Reshaping a minibinder for a cyanobacterial response regulator

The target is a response regulator, or possibly one domain of it, from an unclassified Cyanobium: MSGHQKHLSVAVVDDDPRIRELLALELADLGSTATVYASAEELLVDPQCPGFDLLLLDLVLPGIDGFKALQRLRAKGHQGQIVIISANWNLGRSQQLIAAGANDYIVKTSLLEQLPELLANLLPGLKPCPGQERALQSA

The starting design is a helical minibinder of 73 residues: MSLREKIRRIKKRFRRFDREEMIEFLVLLKLVQRAMNNPENREEDLKKYYKILESLSEEEKKEFKKIFKEVFQ

Predicted structure:
């Protein structure tokens, strides 16, 4: 009785080729399509960008970092799910990212553990706006 | 026991892993898991596996060997 995963279009933005490989392998096994980018600049100029169901966006990037990329995406009206991935957990940074429009914040070493549930949660529909969900999650 | 559960136990037990080292080990474990379960991409997955493994220091190889035993035994 394995769960049936809906085919999702996922963008992965990380300058670490190991993370790009890990997520591409895991997403493929979970039945989703991964498009990988080594930089935020590559993602932002790609005409496919508005069509992704989920963006997994590294916080620390050369050039435009993940926070700046998040701000630009939301300023352009991107409505998809944006999940920030980071090497380290930081509560203050997490709160800042959510306030800027991120849907979630995940530590990179937890990706294999959390990615299946993250994708499954997208199947019932899009989550509420991050600001509304933030108020519910702050308890 | 699934790979996810085994990884969770390893993270709990070996909290002193460098984050970069842990990421490298996760890629290696995923490639082995794929190769064991799926013949379709086995040759390509193992080629990637050995390439990364050869890039590790001797100290890192020793640590990965311990993890490999815990995950796949």
């Amino acid at each position: 009785m394995s769960g049936h995963q809906k085919h999702l279009s996922v963008a992965v933005v990380d300058d670490d080729p190991r993370i790009r490989e890990l997520l591409a392998l895991e997403l493929a096994d979970l039945g989703s399509t991964a498009t990988v980018y080594a930089s935020a600049e590559e993602l932002l100029v790609d005409p496919q960008c508005p069509g992704f169901d989920l963006l997994l966006l590294d916080l620390v990037l050369p050039g435009i970092d993940g926070f700046k990329a998040l701000q630009r995406l939301r300023a352009k009206g991107h409505q998809g799910q944006i999940v920030i991935i980071s090497a380290n957990w930081n509560l203050g940074r997490s709160q800042q990212l959510i306030a800027a429009g991120a849907n979630d914040y995940i530590v990179k070493t937890s990706l294999l553990e959390q990615l299946p549930e993250l994708l499954a949660n997208l199947l019932p529909g899009l989550k509420p706006c991050p600001g509304q969900e933030r108020a519910l999650q702050s308890a | 026991m699934s790979l996810r559960e085994k990884i969770r136990r390893i993270k709990k037990r070996f909290r002193r892993f460098d984050r970069e080292e842990m990421i490298e080990f996760l890629v290696l474990l995923k490639l082995v898991q794929r190769a064991m379960n799926n013949p379709e991409n086995r040759e390509e997955d193992l080629k990637k596996y050995y390439k990364i493994l050869e890039s590790l220091s001797e100290e890192e190889k020793k640590e990965f060997k311990k993890i490999f035993k815990e995950v796949f035994q």

Let's look at the site. The target offers a hydrophobic patch of I19, L22, L25 and L112, bordered by the basic R18, the acidic D16, E21, E26, D29 and E113, and loop residues including A87, T109 and S110. The binder lays its second helix across this patch, while its first helix reaches toward T109 and E113 and its third toward E21.

Every structure and binding outcome here is computed, and none is measured. In each trial we make replacements in the binder and compare the result with the best design so far, the current lead.

Trial 1. The K11L, E20P and K48V variant is predicted to lose affinity. The model cannot place it reliably, so we have only the old contacts to go on. These three residues form salt bridges with the target's E113, R18 and E21 respectively, and the binder's K11 also hydrogen-bonds to the target's T109 and S110. Nonpolar side chains can do none of that. We keep the starting design.

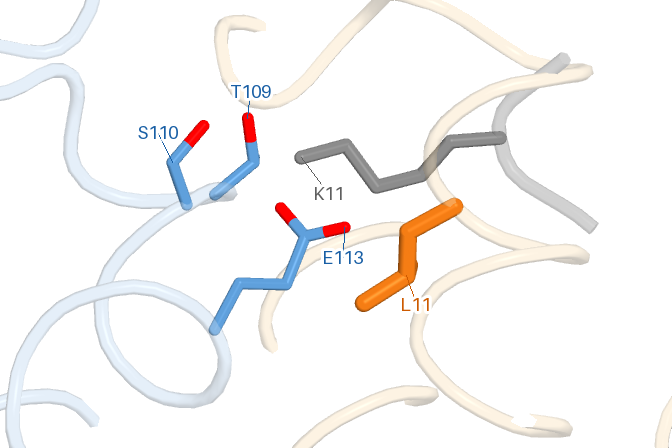
K11L laid onto the earlier pose beside target T109, S110 and E113, with the old side chain gray, the new one orange and target residues blue. Throughout, dashed lines are the polar contacts of just the one model drawn; the discussion ignores those that don't recur across predictions.

Trial 2. The short version for R4A with E20D: likely much better binding. The shorter aspartate keeps the salt bridge to target R18, adds a backbone hydrogen bond to it, and no longer crowds target D16, which plausibly eases repulsion. Alanine still touches target E113, and the binder's I7 now meets target L112, as the arginine used to. We cannot divide the credit, and both replacements enter the current lead.

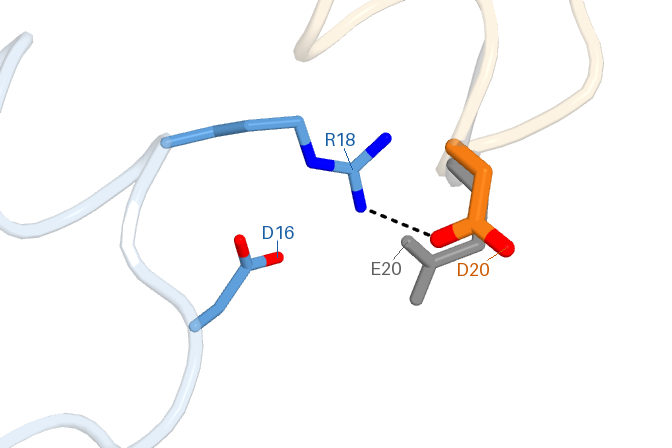
E20D with target D16 and R18.

Trial 3. Carrying D20N, L26F and V27I, the binder is predicted to bind far worse than the current lead. No dependable pose emerges. Asparagine removes the charge paired with target R18, and the other two replacements add bulk where the binder already rests on target L22. Either effect could be responsible.

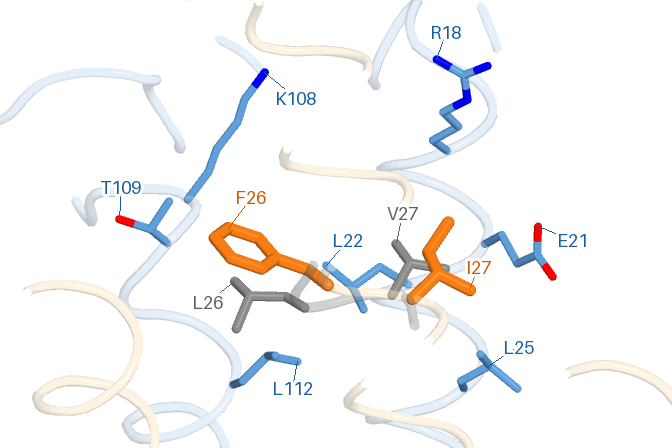
L26F and V27I among target R18, L22, T109 and L112.

Trial 4. Modelled affinity following E24D, L31I and R34D turns out much lower. The binder's D24 still pairs with target R18, but I31 loses hold of target L25, and D34 turns a salt bridge with target D29 into a meeting of like charges. That reversal is a natural suspect, though the binder's R19 also loses hydrogen bonds to target A87 and N88.

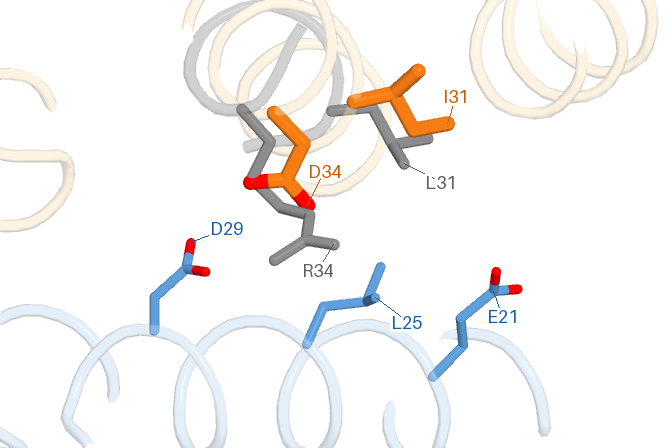
R34D and L31I near target L25 and D29.

Trial 5. The A4P and L31A variant suffers a large predicted loss of affinity, and its placement is uncertain. Proline may disturb the first helix where it meets target E113, and alanine is probably too short to reach target L25 as leucine does.

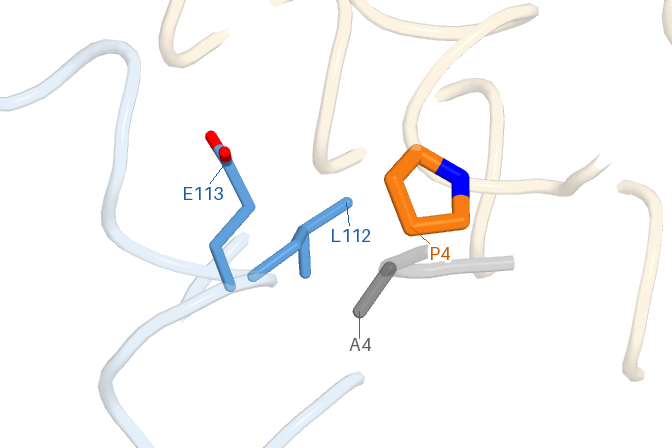
A4P laid onto the earlier pose, beside target L112 and E113.

Trial 6. For A4I, E24D and K30Y, the short version is likely much worse binding. Without a reliable pose, consider what the binder's K30 does in the current lead. Its hydrocarbon stem lies on target L22 and L25, while its charged tip pairs with target E26 and D29. Tyrosine cannot supply that charge, though its companions may also contribute.

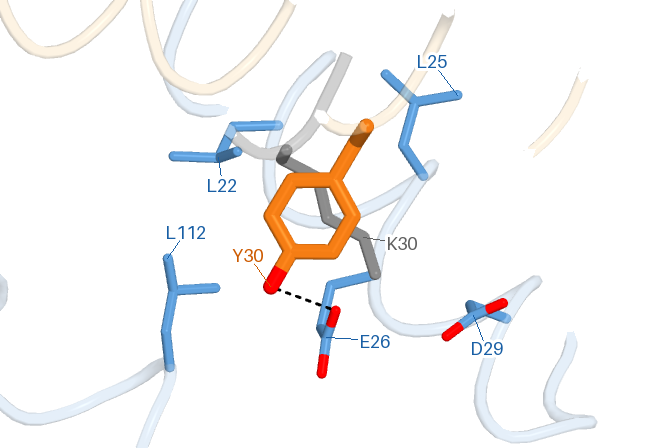
K30Y with target L22, L25, E26 and D29.

Trial 7. With D20E and K30L, the binder is expected to bind far worse than the current lead. The model finds no convincing arrangement. Glutamate restores the starting residue, which sat close to target D16, and leucine keeps a greasy side chain while giving up the salt bridges to target E26 and D29.

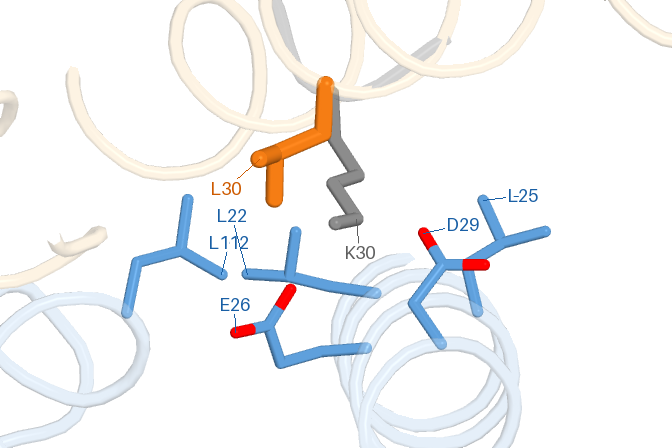
K30L laid onto the earlier pose, facing target L22, L25, E26 and D29.

Trial 8. Computed affinity after R34K and K48E is much lower, with no trustworthy pose. Lysine preserves the charge facing target D29, albeit with less reach than arginine. Glutamate puts an acid where the binder paired with target E21, so repulsion is a plausible cause, but neither replacement is tested alone.

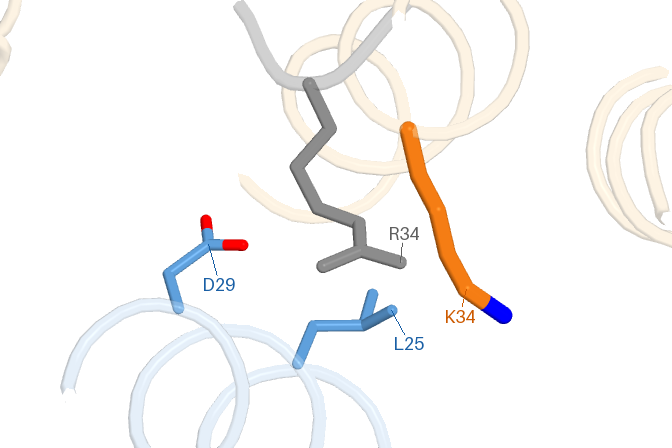
R34K beside target L25 and D29.

Trial 9. The K11R, K30L and D45I variant is predicted to lose much of its affinity. Its position on the target is unresolved. Arginine keeps a positive charge for target E113, and the binder's D45 only grazes target L25, so suspicion falls on removing the charge at binder position 30.

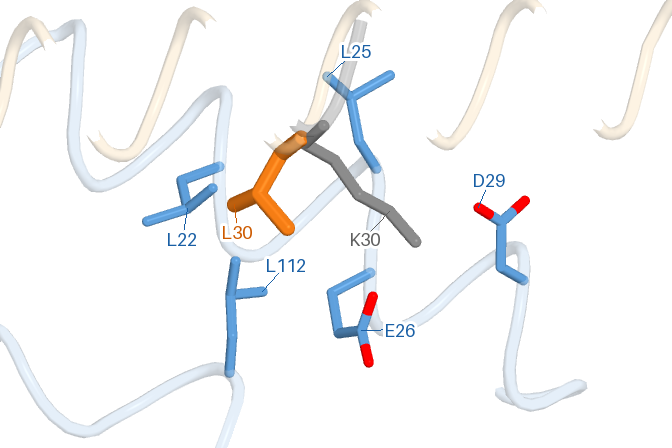
K30L overlaid on the earlier pose, near target E26 and D29.

Trial 10. In brief, A4M, R8I and R34E likely mean much worse binding. The model cannot settle on a pose. In the current lead, the binder's R8 and R34 pair with target E113 and D29. Removing one positive charge and reversing the other probably suits these acidic borders poorly.

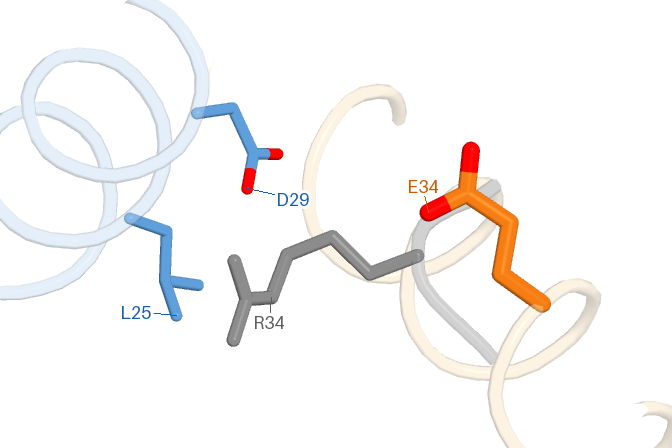
R34E laid onto the earlier pose, beside target L25 and D29.

Trial 11. Carrying R8M, R19M and E24I, the binder is modelled as far weaker than the current lead. The binder's M8 lets go of target E113. Its M19 touches target A87 and T109 but loses the hydrogen bonds to A87 and N88. Its I24 lies against target R18 with no salt bridge, and its D20 loses that pairing too. Nonpolar contact apparently fails to repay so many polar losses.

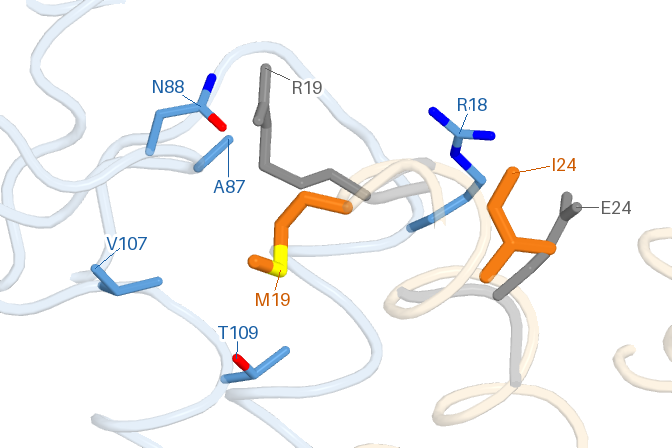
R19M and E24I with target R18, A87, N88 and T109.

Trial 12. Predicted affinity following K30Y and R34M drops sharply, and no pose is convincing. Both new side chains could in principle cover target L25, but together they remove the binder's salt bridges to target E26 and D29. This suggests that hydrophobic cover is not enough here.

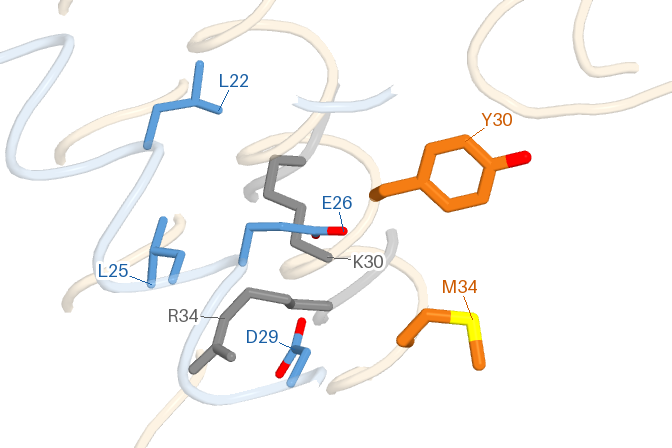
K30Y and R34M laid onto the earlier pose, by target L25, E26 and D29.

Trial 13. The F14L, M22Q and V27L variant gains predicted affinity. The binder's L27 keeps valine's contacts with target R18 and L22 and also reaches E21, perhaps filling the space better. Its Q22 rests on target T109 as methionine did, and position 14 stays off the interface. Elsewhere, the binder's R8 gains a hydrogen bond to the target's E113 backbone, while its K11 loses one to target S110. All three replacements join the current lead.

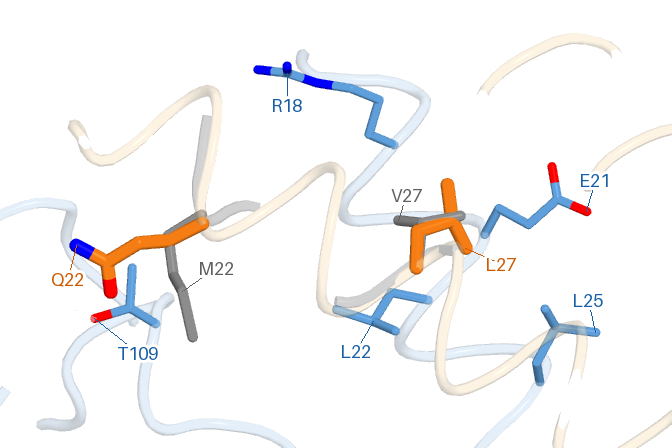
V27L and M22Q with target R18, E21, L22 and T109.

Trial 14. The short version for I7V, I10V and E24S: likely little change. The binder's V7 keeps target E113 but loses L112, and position 10 makes no lasting contact. Serine trades the salt bridge with target R18 for a hydrogen bond, so that bridge seems dispensable in this setting. The current lead stays.

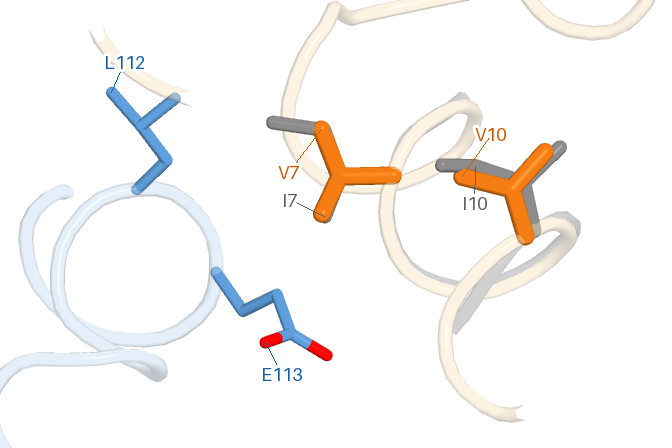
I7V and I10V near target L112 and E113.

Trial 15. With K11R, R16A and I52V, the binder is predicted to bind better than the current lead. Like lysine, the binder's R11 hydrogen-bonds to the target's T109 backbone and pairs with target E113. The other two positions stay off the interface, and several contacts with target R18 disappear, so the contacts don't explain the gain. Evidently K11R need not have caused the loss in trial 9. We carry all three forward.

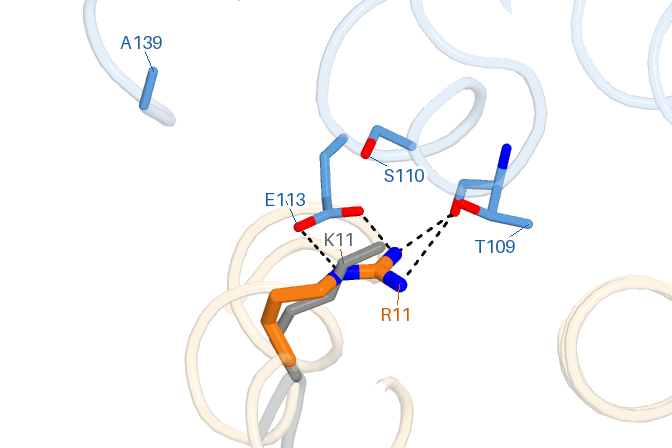
K11R with target T109, S110 and E113.

Trial 16. Modelled affinity following I7H and D20W turns out much lower. Histidine only brushes target L112 and E113, where isoleucine sat snugly. Tryptophan lies against target D16 and R18 but cannot form a salt bridge. The binder's A4, R8 and R11 also lose contacts, suggesting a loosened first helix.

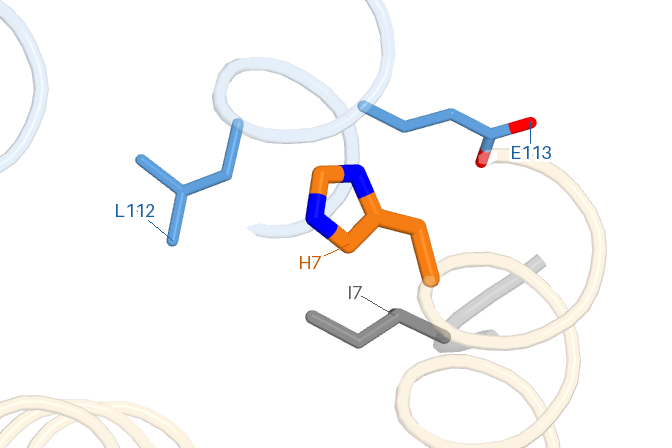
I7H beside target L112 and E113.

Trial 17. The L28A, L53V and K61Q variant loses affinity in the prediction. None of these positions holds the target, before or after. Some contacts appear elsewhere, but the binder's L31 and R34 stop resting on target L25 and D29. Shrinking two leucines may alter how the binder's own helices pack, though that is only a guess.

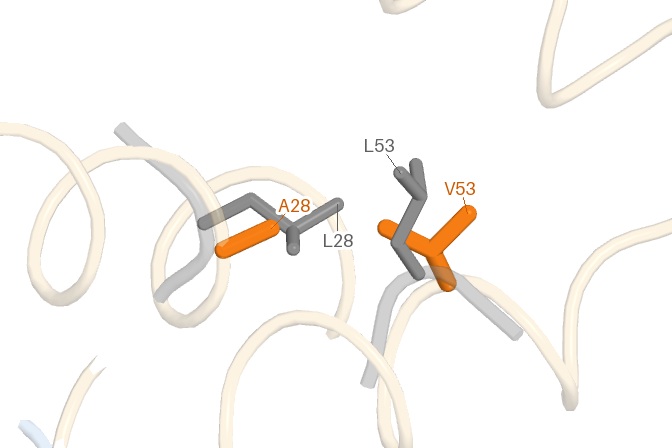
L28A and L53V, with no target residue close enough to draw.

Trial 18. For R11N, L26F and L27Y, the forecast is much worse binding. The binder's F26 keeps target T109 and L112, and its Y27 even adds a hydrogen bond to target E21. But asparagine loses the T109 hydrogen bond and E113 salt bridge on the target. The binder's L31 also leaves target L25, perhaps displaced by the larger rings.

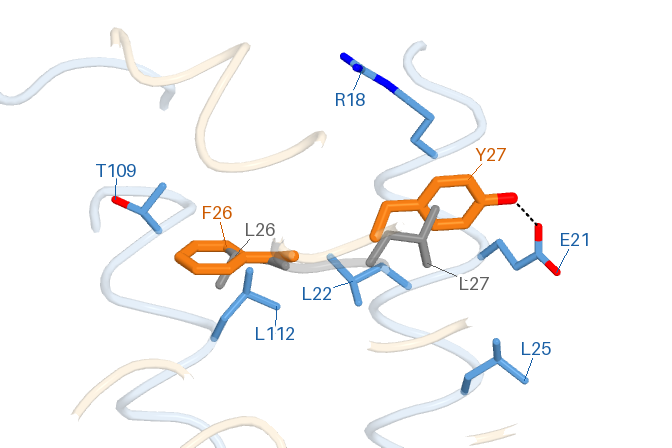
L27Y and L26F among target E21, L22, T109 and L112.

Trial 19. Carrying E5K, R8Y and L26Q, the binder is expected to bind far worse than the current lead. Position 5 stays off the interface, tyrosine gives up target E113, and glutamine keeps target L112 but loses T109. The pose shifts, and the binder's A4 and I7 lose their contacts. New salt bridges from its R11 and R15 to target E26 and E113 apparently do not compensate.

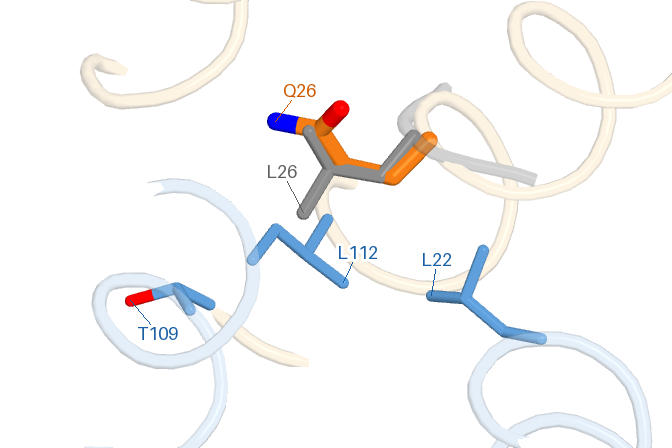
L26Q near target L22, T109 and L112.

The best design overall comes from trial 15 and carries R4A, K11R, F14L, R16A, E20D, M22Q, V27L and I52V. Its interface is modelled with confidence, and it is predicted to bind far better than the start: MSLAEKIRRIRKRLRAFDRDEQIEFLLLLKLVQRAMNNPENREEDLKKYYKVLESLSEEEKKEFKKIFKEVFQ

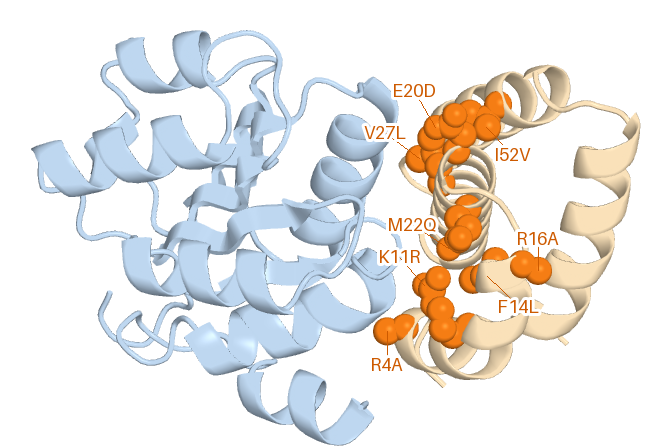
The whole final complex, with the target pale blue, the binder pale orange and side chains that differ from the start as orange spheres.

So what does this target want? Replacements always came in groups, so these lessons are inferences. The predictions favor an aliphatic center on the second helix: binder I23, L26, L27 and L31 over target I19, L112, L22 and L25, with binder I7 also reaching L112.

Around that center, they favor complementary charges. The binder's K30 and R34 lay long stems on the patch and offer positive tips to target E26 and D29, while its K48 meets target E21. Binder R8 and R11 hold target E113 and the T109 backbone, beside a small A4. Facing target R18, the favored residue at binder position 20 is a short acid, while position 24 can accept serine.

The predictions discourage acids at binder positions 34 and 48, uncharged residues at 8, 11, 20 and 30, aromatic rings at 26 and 27, and trimming the leucines at 28 and 53, even though those two make no steady contact with the target.